The target is single-stranded DNA-binding protein from Gammaproteobacteria.

Target sequence: MAQRGVNKVILIGTLGQDPEIRYIPNGGAVGRLSIATNESWRDKQTGQQKEQTEWHKVVLFGKLAEIASEYLRKGSQVGTVANSR

Starting minibinder: SEELVAVDGGKRYVVREPIAVLLRELYEDGEPSEIGIRVLFRAKDGSYIILSRTWERVGDNEWELSDEKVQRFDTLEEAQKAYNKIYKEFLAEQ

The two are predicted to dock like this:
């Protein structure tokens, strides 16, 4: 039967701006990321290559938010993974 | 503006341009228990570095760096190849 080790969330893209971070009195750090992902396909009507960018707002908390603010910069590729055991 | 520093065996490598960063947070019993990062960057001397760090939770809002590894490469191609392998492993870990 079912099991552990299932990944929950994977997001991979390009950071659109430096992380925003703030601190709250009882909860520690709160960080916000703006991550761009791109999709592309061929338009069957015209044969032209089409592209679409989607923007994702990701909120991080605590130590993870602090680490993100230290290591991430606008323009870097970023991958985020959250796992539960 | 600010520079990060990776240290390996007493040598210091300044993070100038983070090319790629992987972040992972593990949860146990609904609480964060471990955070991992993998950072590919170009060092000041022109080499490429993969910095790997793991923090473990040791108390309420208290974290301890529990592991660190620094890998140095002469070319971006070599570094990217190693990073891609780490990337796949990082996504597959439980």

Every structure and outcome here comes from a computational prediction, and none has been measured in the laboratory.

## Leucines in the third strand

What does L22->M + L23->K do to the starting binder? The modelled interface deteriorates. Binder L23 rests against target L64 and A68 and forms backbone hydrogen bonds with G79 and V81. Lysine keeps none of these, and M22 loses touch with target G79. A charge probably suits this nonpolar patch poorly, though the two substitutions are not separated.

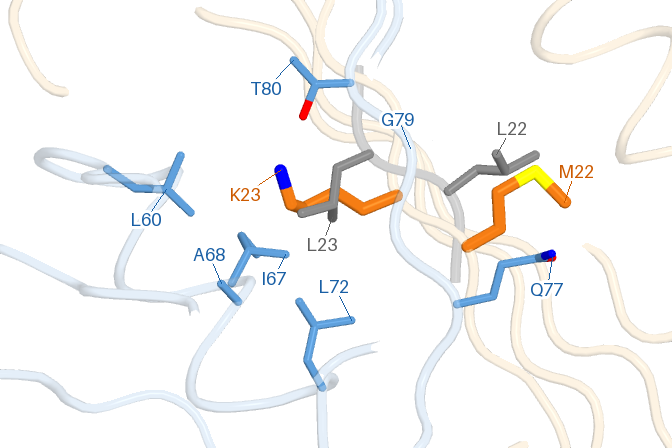
L23->K and L22->M near target A68, L72 and G79, with old side chains gray, new ones orange and target residues blue. Throughout, dashed lines are the polar contacts of just the one model drawn; a bond that most other predictions lack is treated as absent in the text.

## A proline and three charges

How does V21->P + E25->K + E28->K + Q94->D fare? It is predicted to be severely damaging, and no reliable complex emerges. In the parent, binder V21 and E25 pair their backbones with the target's strand, while E28 forms a salt bridge with target R85. Proline lacks the amide hydrogen used in strand pairing, and K28 would face a like charge, so either could contribute.

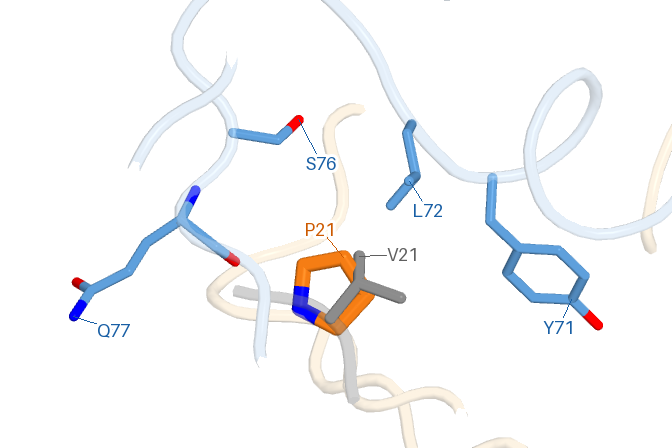
V21->P beside target Y71, L72 and Q77.

## Positions 24 and 26

Does R24->L + L26->E make a difference? The pair is predicted to be neutral, so the parent stays. Binder L24 keeps the contact with target V81 and removes a positive charge near R85. E26 still lies against target N83 and adds a hydrogen bond to it. These apparent gains bring no overall benefit.

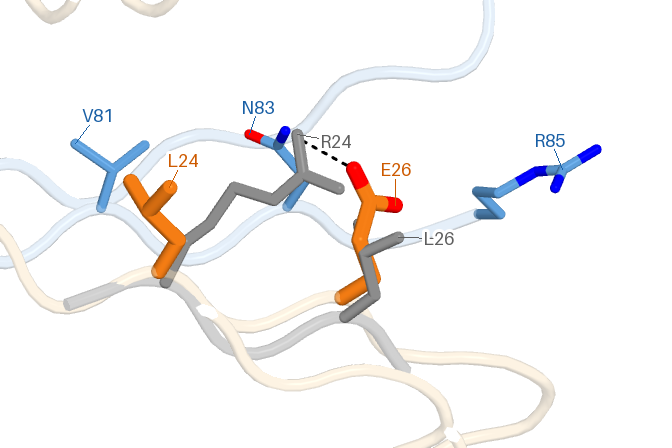
L26->E and R24->L with target V81, N83 and R85.

## A loop proline and a tryptophan

What follows from P18->L + W55->M? The modelled interface is about as good as before, and neither substitution is kept. Binder L18 reaches target S76 as well as R73. M55 only grazes target K63 and I67 and gives up Y71, while binder I37 picks up I67. The gains may offset the loss of the large ring.

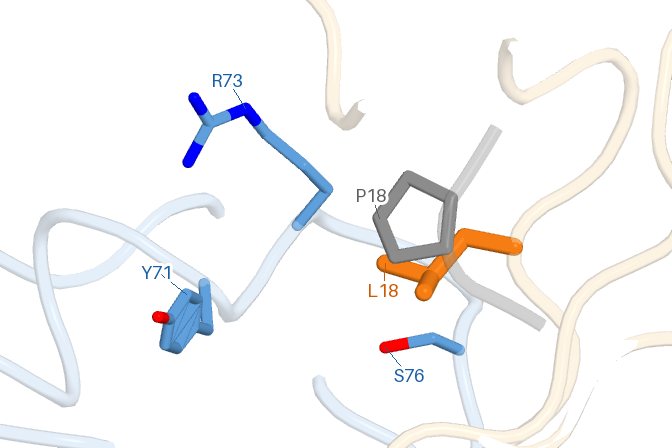
P18->L near target Y71, R73 and S76.

## Trimming position 37

Is E2->Q + I37->V a useful trade? This candidate is predicted to bind better and becomes the parent. Binder V37 touches both I67 and Y71 in the target's helix, where isoleucine touched only Y71, so the smaller side chain may fit more closely. Q2, like the glutamate, merely brushes target R73. Binder R24 also gains a hydrogen bond to target N83, and the credit cannot be divided.

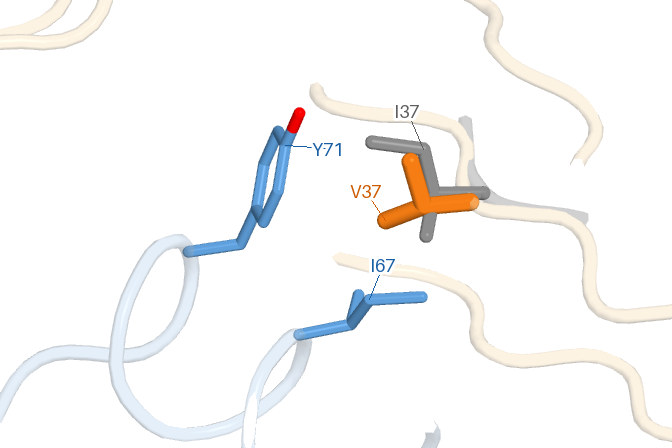
I37->V against target I67 and Y71.

## A ring in the binder's helix

What about T54->D + F90->V? The substitutions are predicted to be tolerated, without displacing the parent. Binder position 54 has no lasting target contact in either form. V90 retains the phenylalanine's contact with target V81 and adds a backbone hydrogen bond to N83, while binder R24 loses both partners. A ring seems unnecessary at 90.

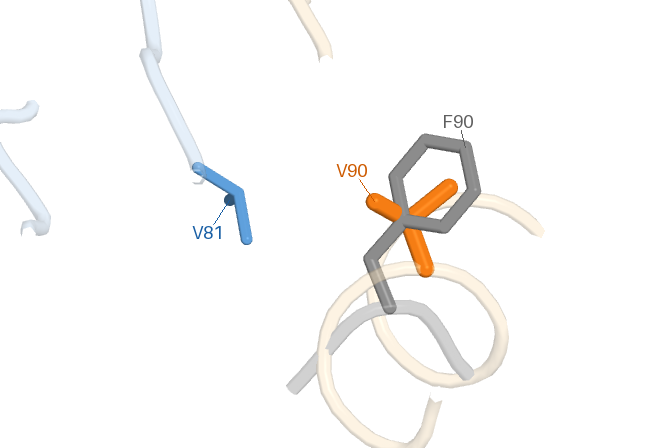
F90->V next to target V81.

## Loop, strand and helix together

How does the binder take P18->D + R53->L + Y87->N + L91->W? It is predicted to bind much worse, in a shifted pose. D18 loses target R73 and S76, L53 cannot hydrogen-bond to target Y71, and N87 exchanges target I12 for a hydrogen bond to Q77. W91 spreads across target I12 and the strand around G79, while binder I19 and E25 lose backbone bonds. Its bulk may pry the paired strands apart.

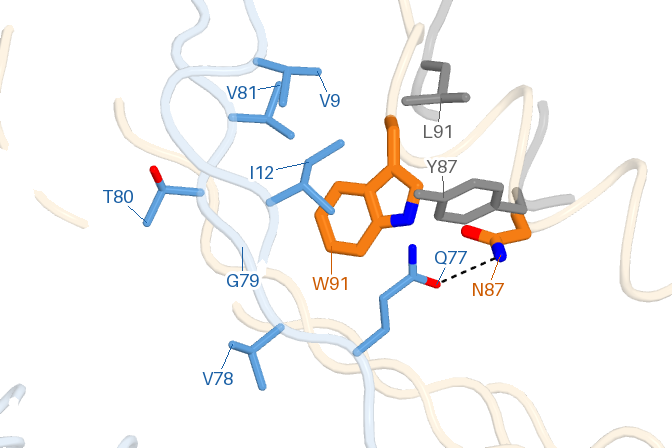
L91->W and Y87->N near target I12, Q77, G79 and V81, with the old binder laid onto the new pose.

## Four strand positions

Where does R24->K + L26->Q + V39->I + L51->I lead? To a deterioration of the modelled interface. Binder K24 drops the hydrogen bond to target N83, and Q26 makes one but loses R85. I39 still meets target Y71, whereas I51 loses an already faint contact with it. Binder V37 and L91 also leave target I67 and I10, suggesting that modest changes can loosen packing elsewhere.

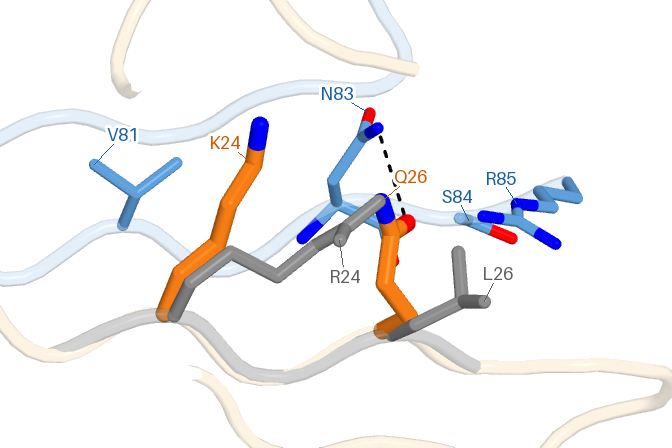
L26->Q and R24->K with target V81, N83 and R85.

## Two charges made nonpolar

Is anything gained by R24->F + E28->L? No, the pair is predicted to be deleterious. Binder F24 keeps target V81 but not N83, L28 cannot form the salt bridge with target R85, and L23 slips off target L64. Since a nonpolar residue at 24 was tolerated earlier, the missing salt bridge is the likelier cause.

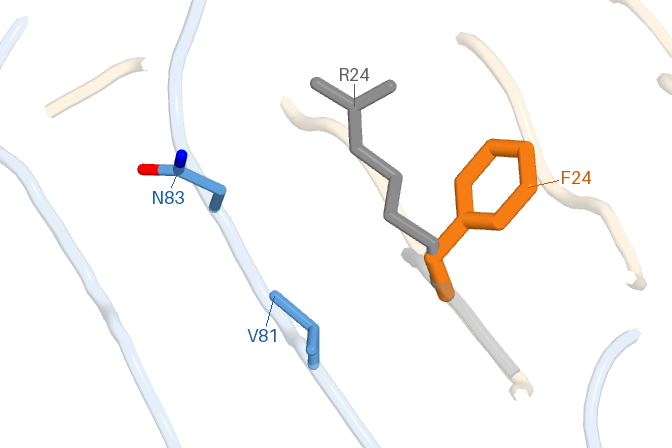
R24->F beside target V81 and N83.

## Rings at 20 and 91

What is the effect of A20->H + L26->I + D29->Q + L91->F? The candidate is predicted to bind worse. Binder H20 settles against target Q77, and F91 adds target I12, G79 and V81 to its contact with I10. However, binder I26 and R24 both lose target N83, and Q29 no longer skims R85. Touching more of the target evidently need not mean a better fit.

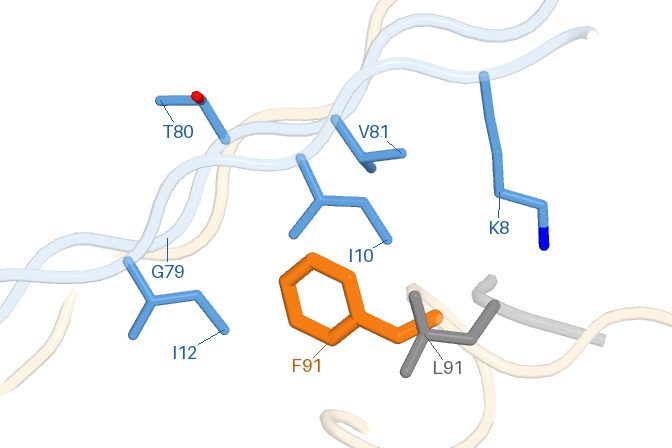
L91->F among target I10, I12, G79 and V81.

## The ends, a loop and position 55

How does S1->D + G30->D + W55->F + E93->S compare with the parent? Its modelled interface deteriorates. Binder D1 stays clear of the target, and D30 only skirts it. F55 keeps target K63 and I67 but loses Y71, and S93 moves from target K8 to N83. Methionine at 55 also lost Y71 without overall harm, so the broken salt bridge between binder E28 and target R85 may matter more.

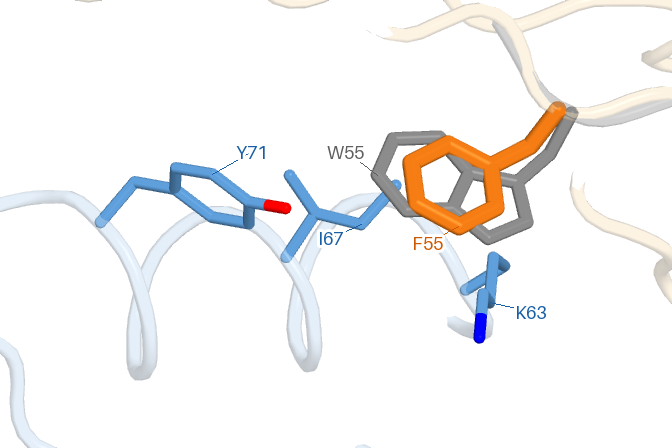
W55->F with target K63, I67 and Y71.

## A proline and two isoleucines

What happens with I19->P + E25->I + V70->A + L91->I? The set is predicted to be beneficial, and all four are carried forward. Binder I25 preserves the backbone bonds to target V81 and N83 and touches A82 as well as L64. Isoleucine favors strands and plausibly suits these nonpolar neighbors better than glutamate.

Binder I91 adds target V81 to I10. P19 trades a backbone bond with target Q77 for one with S76 and rests on R73, while A70 lies away from the target. No substitution can be credited alone.

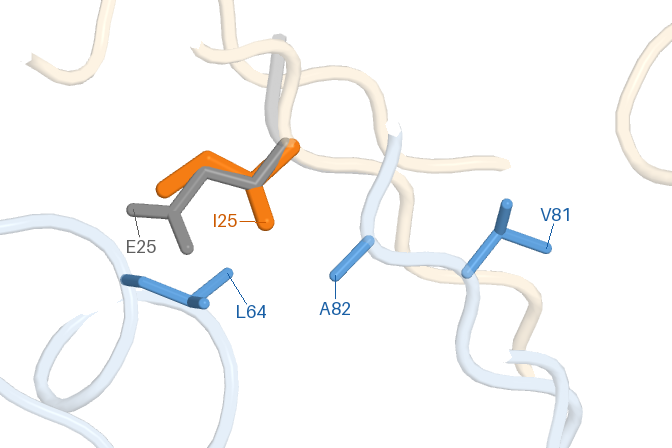
E25->I beside target L64, V81 and A82.

## Polar residues along the strands

How does the new parent respond to R24->H + Y27->D + E28->Q + V39->T? The modelled interface deteriorates sharply and the pose moves. Binder D27 loses the backbone bonds to target N83 and R85, Q28 has no salt bridge, and T39 leaves target Y71. H24 now pairs with target G79 and V81, formerly the partners of binder L23, which suggests the strand has slid out of register.

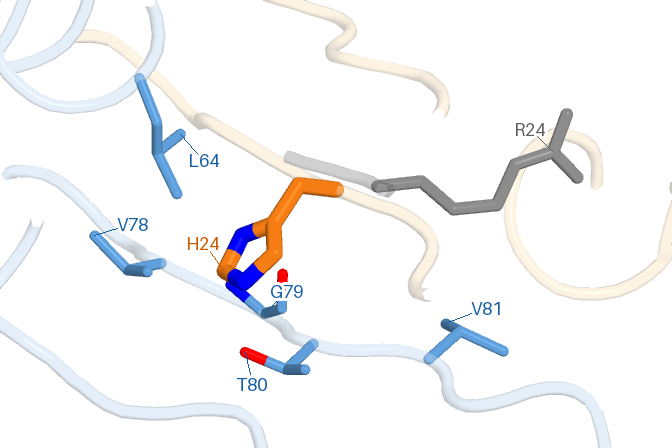
R24->H near target L64, G79, T80 and V81.

## Away from the contact surface

Does D8->E + G36->E matter? It is predicted to be highly deleterious. Neither binder position holds a target contact before or after, yet the pose shifts and binder P18 and P19 lose contacts with target K74, G75 and S76. The substituted residues' contacts do not explain this. A side chain at 36 might disturb the binder's own fold.

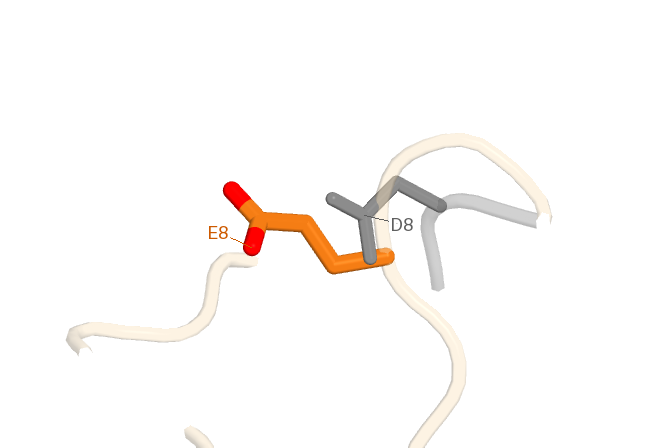
D8->E, with no target residue close enough to be drawn.

## Longer and shorter side chains

What comes of L4->Y + A20->R + L26->M + E28->D? The binder is predicted to bind far worse, again in a different pose. Y4 loses the leucine's contact with target Y71, R20 finds no partner, and M26 moves from target N83 to V81. D28 keeps its charge but loses the salt bridge to target R85, perhaps through shorter reach or through the shift itself.

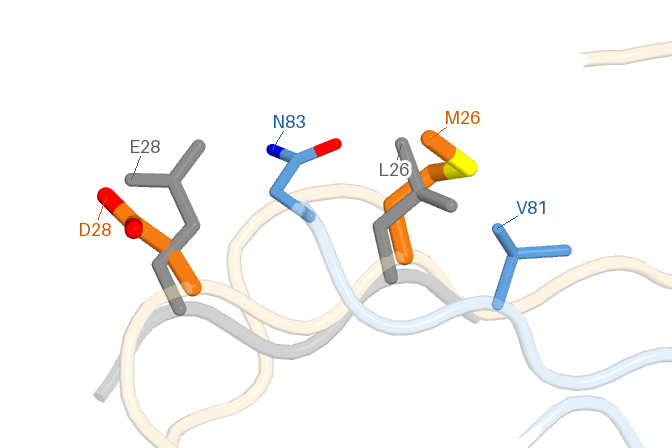
L26->M and E28->D near target V81 and N83, with the old binder laid onto the new pose.

## Revisiting positions 2 and 19

How does Q2->E + P19->L + W55->F + Y87->I turn out? The combination is predicted to be damaging. In this parent, binder Q2 hydrogen-bonds to the backbone of target E70 and Y71. Glutamate cannot donate such bonds and loses contact. L19 regains the bond to target Q77 but gives up R73 and S76. F55 keeps the tryptophan's partners, while I87 only grazes target I12.

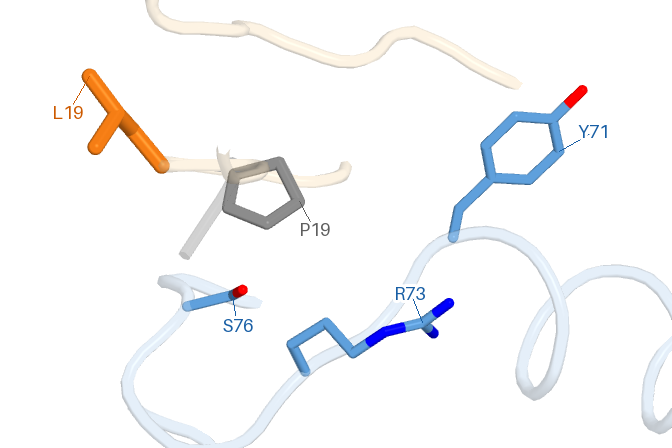
P19->L near target Y71, R73 and S76.

## Positions 23 and 91

Can the interface accommodate L23->R + I91->L? The pair is predicted to be severely damaging, leaving no dependable pose. In the parent, binder L23 sits against target A68 and T80, and I91 against I10 and V81. Earlier parents docked with leucine at 91, so suspicion falls on arginine. As with lysine, a charge at 23 probably disrupts the middle of the strand pairing.

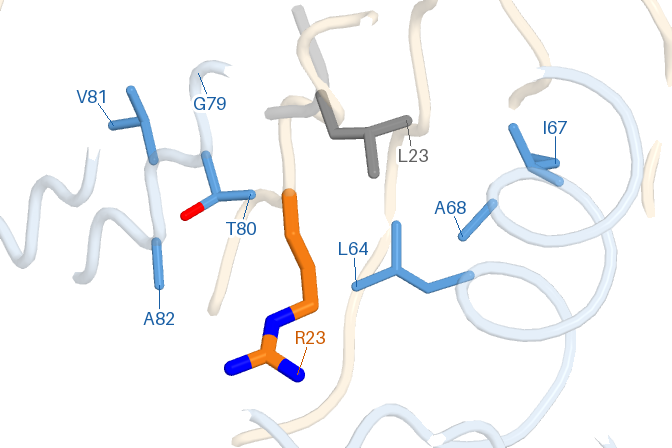
L23->R among target L64, A68, T80 and V81, with the variant laid onto the earlier design's pose.

## What the target favors

The best design carries E2->Q + I19->P + E25->I + I37->V + V70->A + L91->I, and is predicted with confidence to form an interface that improves on the start.

Final minibinder: SQELVAVDGGKRYVVREPPAVLLRILYEDGEPSEIGVRVLFRAKDGSYIILSRTWERVGDNEWELSDEKAQRFDTLEEAQKAYNKIYKEFIAEQ

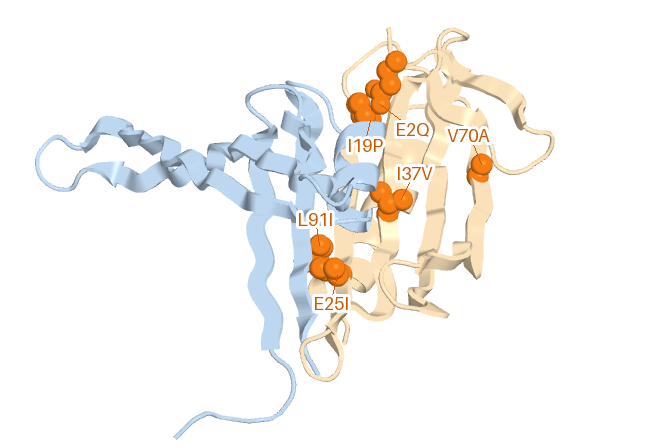
The whole final complex, with the target pale blue, the binder pale orange and side chains that differ from the start as orange spheres.

The predictions favor a binder strand that pairs with the target from Q77 to R85, through the backbones of binder V21, L23, I25 and Y27. Nonpolar side chains at 21, 23 and 25 meet the target's helix and the residues beside it, and glutamate at 28 reaches target R85.

Around this core, nonpolar binder residues L4, I35, V37, V39 and W55 cover the target's helix from K63 to Y71, with Q2 and R53 supplying hydrogen bonds. Binder P18 and P19 fit against target R73 to S76, while Y87 and the compact I91 cover target I12, I10 and V81. Binder positions 24, 26, 55 and 90 allow some variation.

Although substitutions were always tested in groups, the predictions argue against a positive charge at binder position 23, proline within the paired strand, a bulky ring at 91 and loss of the salt bridge at 28. They also advise care at positions that never touch the target, where a change can still upset the pose.